Biochemist: The target is the HTH-type transcriptional regulator CymR from Planctomycetia: MQIPARVHYACLAMLDLASQAGAGKPVALREITQRHGIPQPFLVQILQQLKAAGWVTSTRGAQGGYSLLVRPEQLSLLDIAQQIGCGDSGCGGGDDDTPEARVLRGVWEQASEAFREALAQTRLSDLAERCSEPSETMFYI

The starting nanobody, numbered sequentially along its chain, is: QVQLVESGGALVQPGGSLRLSCAASGFTISGYTARWYRQAPGKEREWVAGMDSLNDKTSYEDSVKGRFTISRDDARNTVYLQMNSLKPEDTAVYYCNVLDGEEYWGQGTQVTVSS

Predicted complex (target, then binder):
């Protein structure tokens, strides 16, 4: 199972803003692209979607950048994935009427539900805390 | 209803000091991220300072670091910007900004630093 690149970059951008925007400092677009290797045109589009969701705001100018509008504890990875287009139900063909298709759809729905539950349980704030913790509190894996 | 009102802007000489206030009404400013911005004539609005409501961290734009201090008084529902060692390049309209699900702006207060 693969996470779409668009969803991954959106989660990285949101996590960067939650981690790097200490005390309300705007984060410049190029800081995000350079830190995470996100192609700039792609990041611009993602940030526009996040602004439209009301989660991010921007300020223009030399000292401008992006800031979170929401608290990181208010967002899950599922919220971000759903906003960016992960979880689109566009899969599923015109063969839903066969017993075989109905059985497979049930399996895919069950797997999809487990995936959504995992994302819904993961808060942006939890991840931001893990990124900022000293190494003595991290598990070596 | 929800309102931010800045005050304390004035004309001062270089090297002088001012304290700006931002009084909030219609919501409690604690638990919010508070920021100061400024806009000089003919320029874009710029971030100056910020304060995270939950962990007492502050941050400053490089040109004001060591000269400006953001603080707040939760009992008065007010955010402050103490500005010391003022320079002519600090001349701007200063805006209070608060983030929490919505973005709130004050009307601005004029600071002029001129010899």
């Amino acid at each position: 199972m693969q996470i779409p690149a668009r969803v991954h970059y959106a989660c990285l951008a949101m996590l960067d803003l939650a981690s790097q925007a200490g005390a309300g400092k705007p984060v410049a677009l190029r800081e995000i692209t350079q830190r995470h290797g996100i192609p700039q045109p792609f990041l611009v589009q993602i940030l526009q979607q996040l602004k439209a969701a009301g989660w991010v705001t921007s300020t223009r100018g030399a000292q401008g950048g992006y800031s979170l509008l929401v608290r990181p504890e208010q967002l899950s990875l599922l919220d971000i994935a759903q906003q960016i287009g992960c979880g689109d139900s566009g899969c599923g063909g015109g063969d839903d009427d066969t017993p075989e298709a109905r059985v497979l759809r049930g399996v895919w729905e069950q797997a999809s539900e487990a995936f959504r539950e995992a994302l819904a349980q993961t808060r942006l704030s939890d991840l931001a805390e893990r990124c900022s913790e000293p190494s003595e509190t991290m598990f070596y894996i | 209803q929800v309102q931010l009102v800045e005050s304390g802007g004035a004309l001062v000489q270089p090297g002088g000091s001012l304290r700006l206030s931002c009084a909030a009404s219609g919501f409690t400013i604690s638990g919010y991220t508070a920021r100061w911005y400024r806009q000089a004539p003919g320029k874009e609005r710029e971030w100056v300072a910020g304060m995270d409501s939950l962990n007492d961290k502050t941050s400053y734009e490089d040109s004001v670091k060591g000269r400006f201090t953001i603080s707040r008084d939760d009992a008065r529902n007010t955010v402050y910007l103490q500005m010391n060692s003022l320079k002519p390049e600090d001349t701007a309209v200063y805006y209070c900004n608060v983030l929490d699900g919505e973005e709130y702006w004050g009307q601005g207060t004029q600071v002029t630093v001129s010899s």

Where does it sit?

Structural biologist: Across the target's G22–P26 loop, strand residues T57, T59 and S67, and the stretch from L69 to R71. All three CDRs and part of the framework take part. Every structure and outcome here is computed, with no experimental measurement behind it.

Biochemist: The first step is Y32K/D52N. Y32 in CDR1 grazes target R71, and D52 in CDR2 rests against target A23.

Structural biologist: It ranks worse, with no reliable pose. Both mutations make the binder more positive, which may be unwelcome near that arginine.

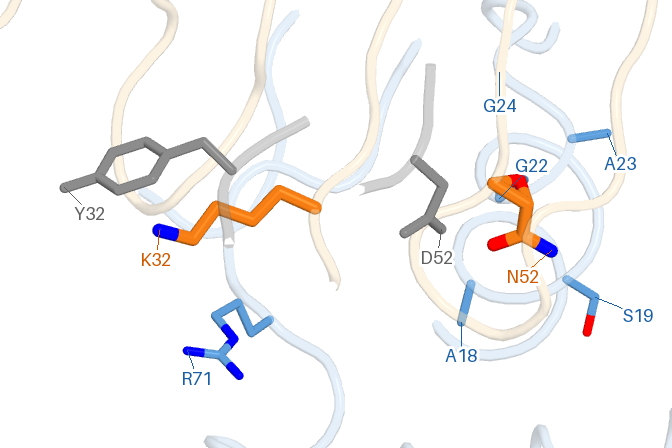
D52N and Y32K near target A23 and R71, with old side chains gray, new ones orange and target residues blue. In every panel, a dashed line is a polar contact in that particular model; the text goes by what most predictions agree on, which may be fewer bonds.

Biochemist: What about D100N? This CDR3 aspartate only brushes target L69 and R71.

Structural biologist: It ranks about the same, so the baseline stays. N100 lies against R71, with no evident benefit.

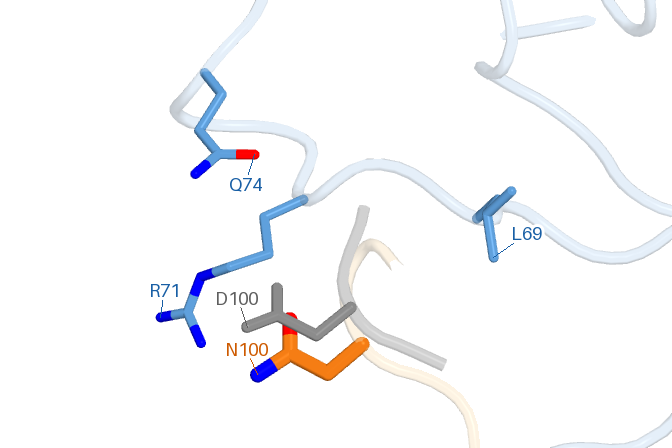
D100N beside target L69 and R71.

Biochemist: Next is G31D/G50Y/D100Y/G101D. G31 and G101 make backbone hydrogen bonds to target R71 and L69, respectively. G50 skims target A23, and D100 is back in its loose position.

Structural biologist: This is predicted to bind far worse, and no dependable pose emerges. Replacing three glycines might crowd the interface, but no single mutation can be blamed.

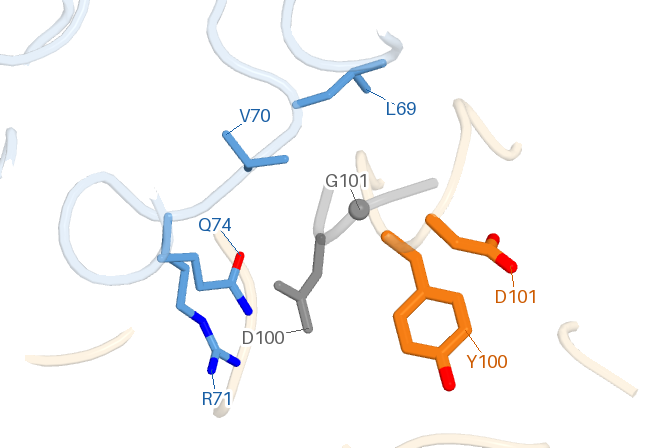
G101D and D100Y overlaid on the baseline pose, near target L69 and R71.

Biochemist: And R35S/G50Y/M51I/D52F? R35 hydrogen-bonds to target S67 and the G24 backbone. M51 pairs backbones with target A23, which G50 and D52 also touch.

Structural biologist: It ranks far worse, without a credible pose. Serine is probably too short for arginine's bonds, and two new rings may crowd the target loop.

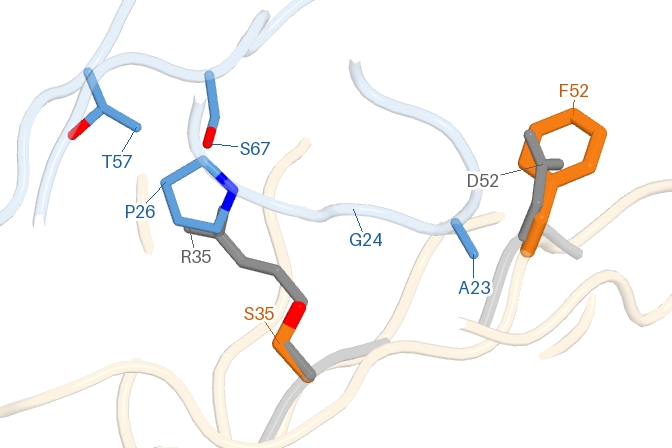
D52F and R35S overlaid on the baseline pose, near target A23, G24 and S67.

Biochemist: Take G31L/D52G/S59D/D100S. Besides the contacts described for the other three, S59 in CDR2 hydrogen-bonds to the target's A23 backbone.

Structural biologist: The ranking is essentially unchanged, and the baseline stands. All four replacements touch only lightly, and the binder's Y37 and M51 lose hydrogen bonds. The contacts don't explain this tolerance.

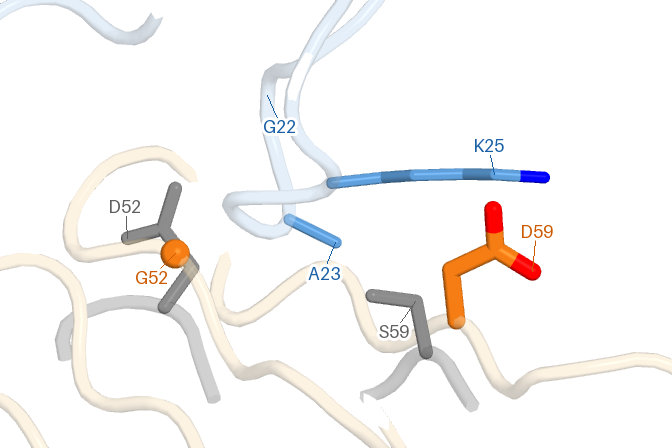
S59D and D52G beside target G22, A23 and K25.

Biochemist: How does G31R/R35F fare? G31 bonds to target R71, and R35 to target G24 and S67.

Structural biologist: It is expected to hurt badly, and the pose is uncertain. Phenylalanine cannot make those side-chain hydrogen bonds, and R31 could repel target R71.

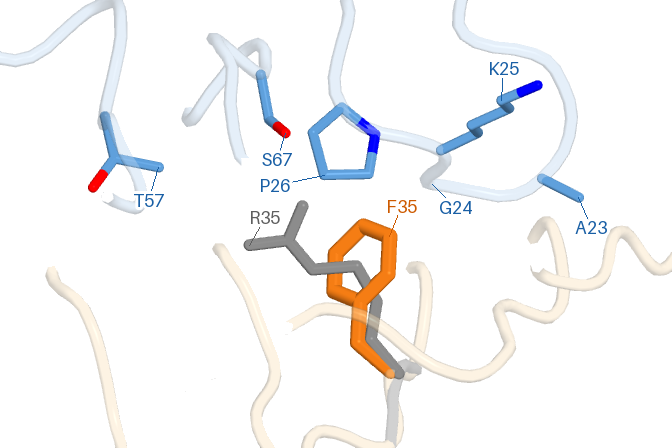
R35F overlaid on the baseline pose, near target G24 and S67.

Biochemist: Now T33F/M51I/L54K/S59F. T33 grazes target G24, L54 grazes target E73, and M51 and S59 hydrogen-bond to target A23.

Structural biologist: It ranks better and becomes the baseline. The pose shifts, with F33 against target A23 and G24, and F59 against G22 and A23. K54 lies along target R71 and forms a salt bridge with E73, while Y32 settles onto target L68, L69 and V70. These gains plausibly outweigh the contacts lost by the binder's I51, Y37 and E61.

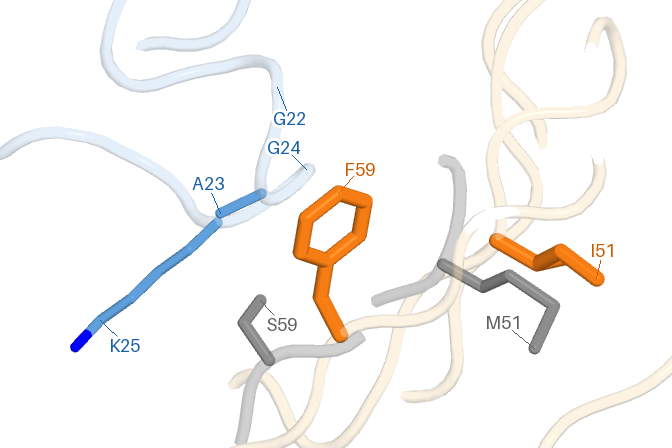
S59F and M51I beside target G22, A23 and G24.

Biochemist: From there, R35W/D52N/F59L/E103T. R35 still bonds to target G24 and S67, and D52 now forms a salt bridge with target R71. F59 covers target G22 and A23, and E103 in CDR3 hydrogen-bonds to target T57.

Structural biologist: That ranks far worse, with no trustworthy pose. Three polar contacts are disturbed together, and any could matter.

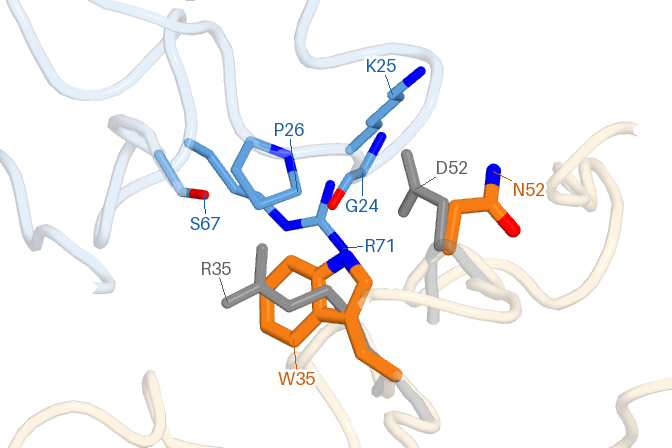
R35W and D52N overlaid on the baseline pose, near target G24, S67 and R71.

Biochemist: What does F33H do? The phenylalanine sits on target A23 and G24.

Structural biologist: It is predicted to bind much worse, and the model cannot place it reliably. Histidine keeps a ring, but is probably too polar for this alanine and glycine surface.

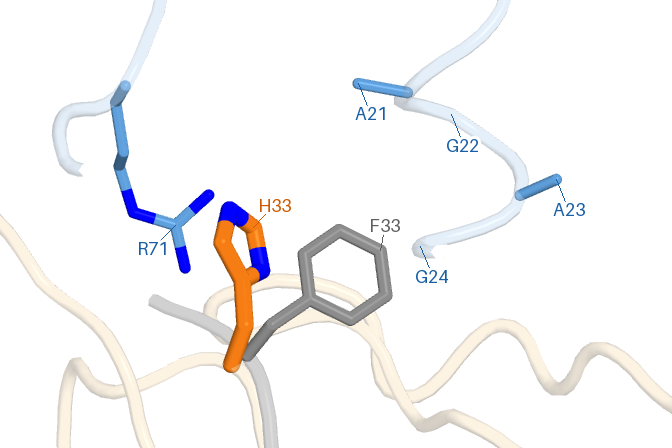
F33H overlaid on the baseline pose, near target A23 and G24.

Biochemist: And E103R, at the glutamate that hydrogen-bonds to target T57?

Structural biologist: It ranks far worse and yields no convincing pose. The threonine may need an acceptor there, and arginine is a longer donor of opposite charge.

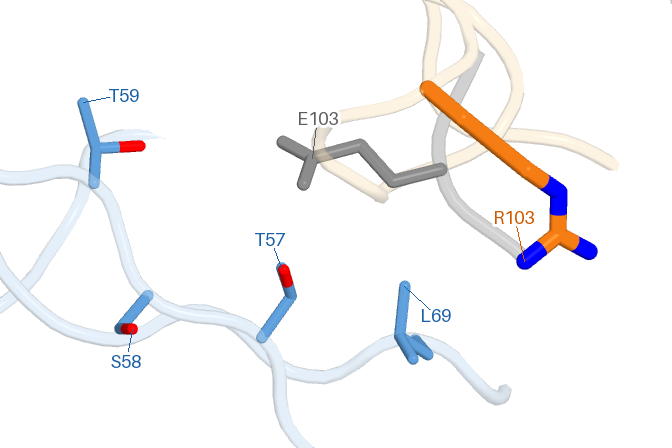
E103R overlaid on the baseline pose, near target T57.

Biochemist: I51M/F59S restores two starting residues. I51 has no stable contact, while F59 leans on target G22 and A23.

Structural biologist: This is expected to help, and it is the new baseline. M51 regains its backbone bond with target A23, S59 touches lightly, and L99 meets target T57 and L69. Methionine may suit that backbone pairing better than branched isoleucine, though the two reversions aren't separated. T33F/L54K remains, so that pair evidently accounts for the gain over the start.

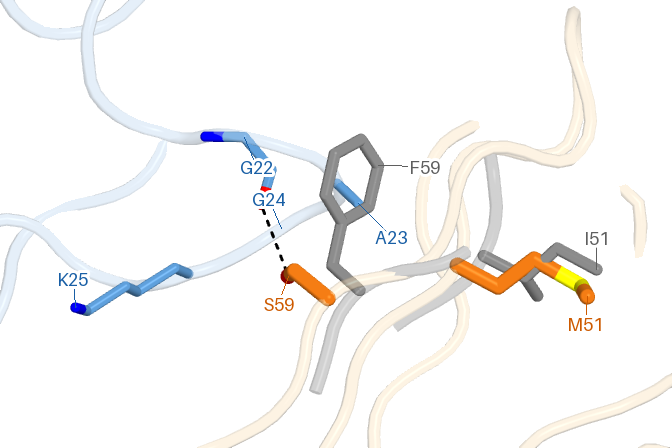
F59S and I51M beside target G22, A23 and K25.

Biochemist: What about S53R? This CDR2 serine makes no lasting target contact.

Structural biologist: It ranks worse. R53 forms a salt bridge with target E73 but also approaches the positive R71. G31 loses its bond to R71, and Y32 leaves target L68 and L69, so repulsion may offset the new bridge.

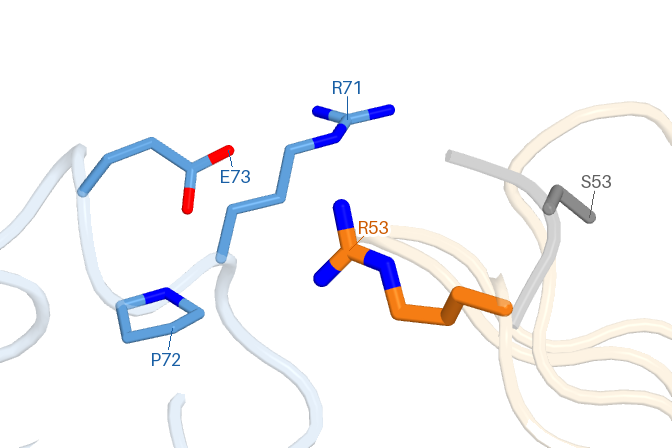
S53R near target R71 and E73.

Biochemist: Then F33N, replacing the ring on target A23 and G24.

Structural biologist: It is predicted to bind far worse. N33 holds no steady contact, and the same G31 and Y32 contacts disappear. Together with histidine, this suggests that the shifted pose depends on nonpolar packing here.

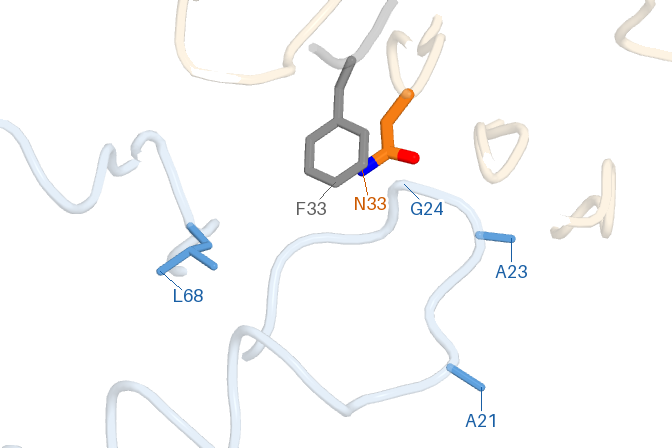
F33N near target A21, A23 and G24.

Biochemist: How about D52N alone, at the aspartate paired with target R71?

Structural biologist: It is expected to hurt. The salt bridge goes, N52 merely skims target G22 and A23, and those G31 and Y32 contacts are lost again. Glycine was tolerated among other mutations before the pose shifted, so the charge may matter mainly once it reaches R71.

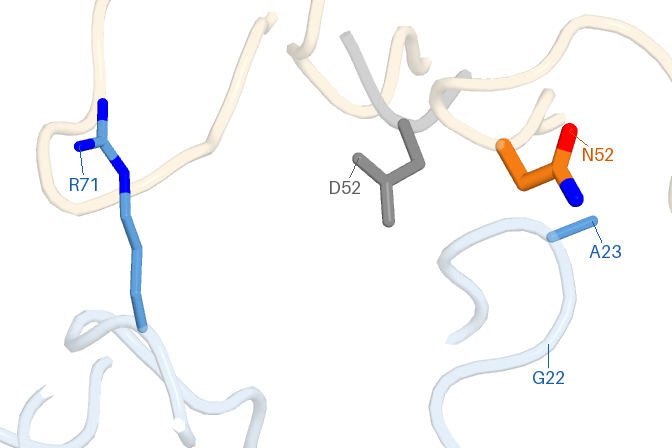
D52N near target G22, A23 and R71.

Biochemist: Consider F33W/D52G/L99R/E102D. F33 covers target A23 and G24, and D52 pairs with target R71. In CDR3, L99 rests on target T57 and L69, and E102 brushes L69.

Structural biologist: It ranks far worse, with no secure pose. An oversized ring, a missing salt bridge or a charge replacing leucine could each contribute.

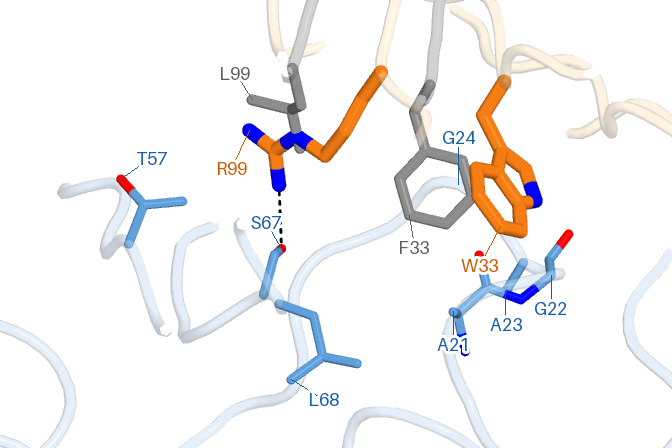
F33W and L99R near target A23, G24 and T57.

Biochemist: And D100N on this baseline, where the aspartate just grazes target L69?

Structural biologist: It ranks better and is kept. N100 still only grazes L69. F33 gains target A21 and E44 gains target G61, while L99 loses L69. These small changes don't clearly explain why a previously neutral mutation is now expected to help.

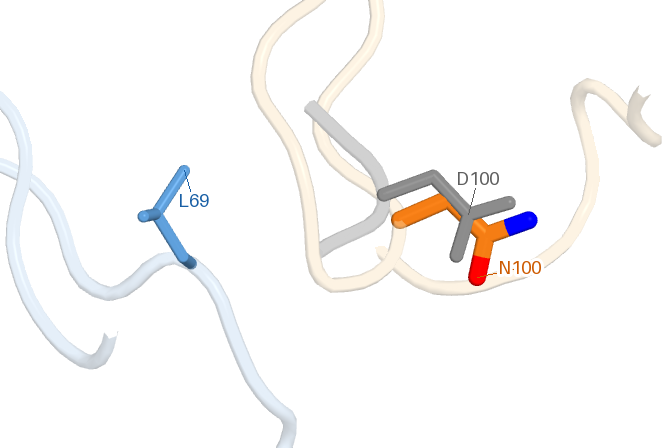
D100N beside target L69.

Biochemist: Which design comes out best overall?

Structural biologist: The one carrying T33F/L54K/D100N, which ranks far better than the start and has a confidently predicted interface: QVQLVESGGALVQPGGSLRLSCAASGFTISGYFARWYRQAPGKEREWVAGMDSKNDKTSYEDSVKGRFTISRDDARNTVYLQMNSLKPEDTAVYYCNVLNGEEYWGQGTQVTVSS

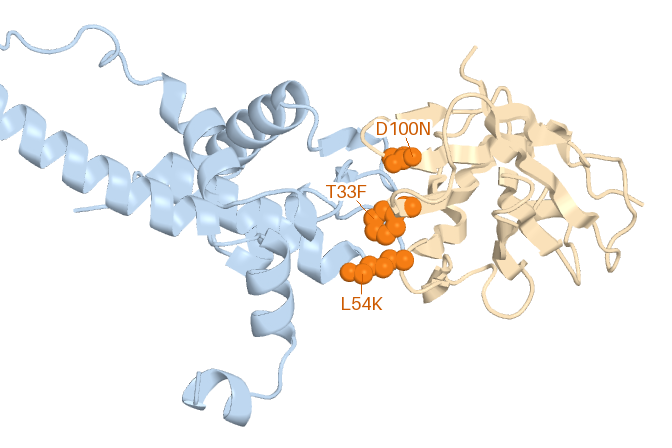
The final complex, with the target pale blue, the binder pale orange and side chains that differ from the start as orange spheres.

Biochemist: So what does this target want from a binder?

Structural biologist: The predictions favor phenylalanine at binder position 33, over target A21, A23 and G24, with Y32 along target L68 to P72. They favor an acidic D52 facing target R71 and E103 hydrogen-bonding to target T57. K54 reaches target E73, though its benefit isn't separated from that of F33. Neutral asparagine is preferred at position 100 in this setting.

The best model also keeps R35 bonded to target G24 and S67, framework W47 against the same loop, and the backbone bonds of G31, M51 and G101. Every variant replacing R35 ranks far worse, although each carries other mutations. The predictions argue against histidine or asparagine at 33, neutralizing D52, reversing the charge at 103, and adding arginine at 53 beside target R71.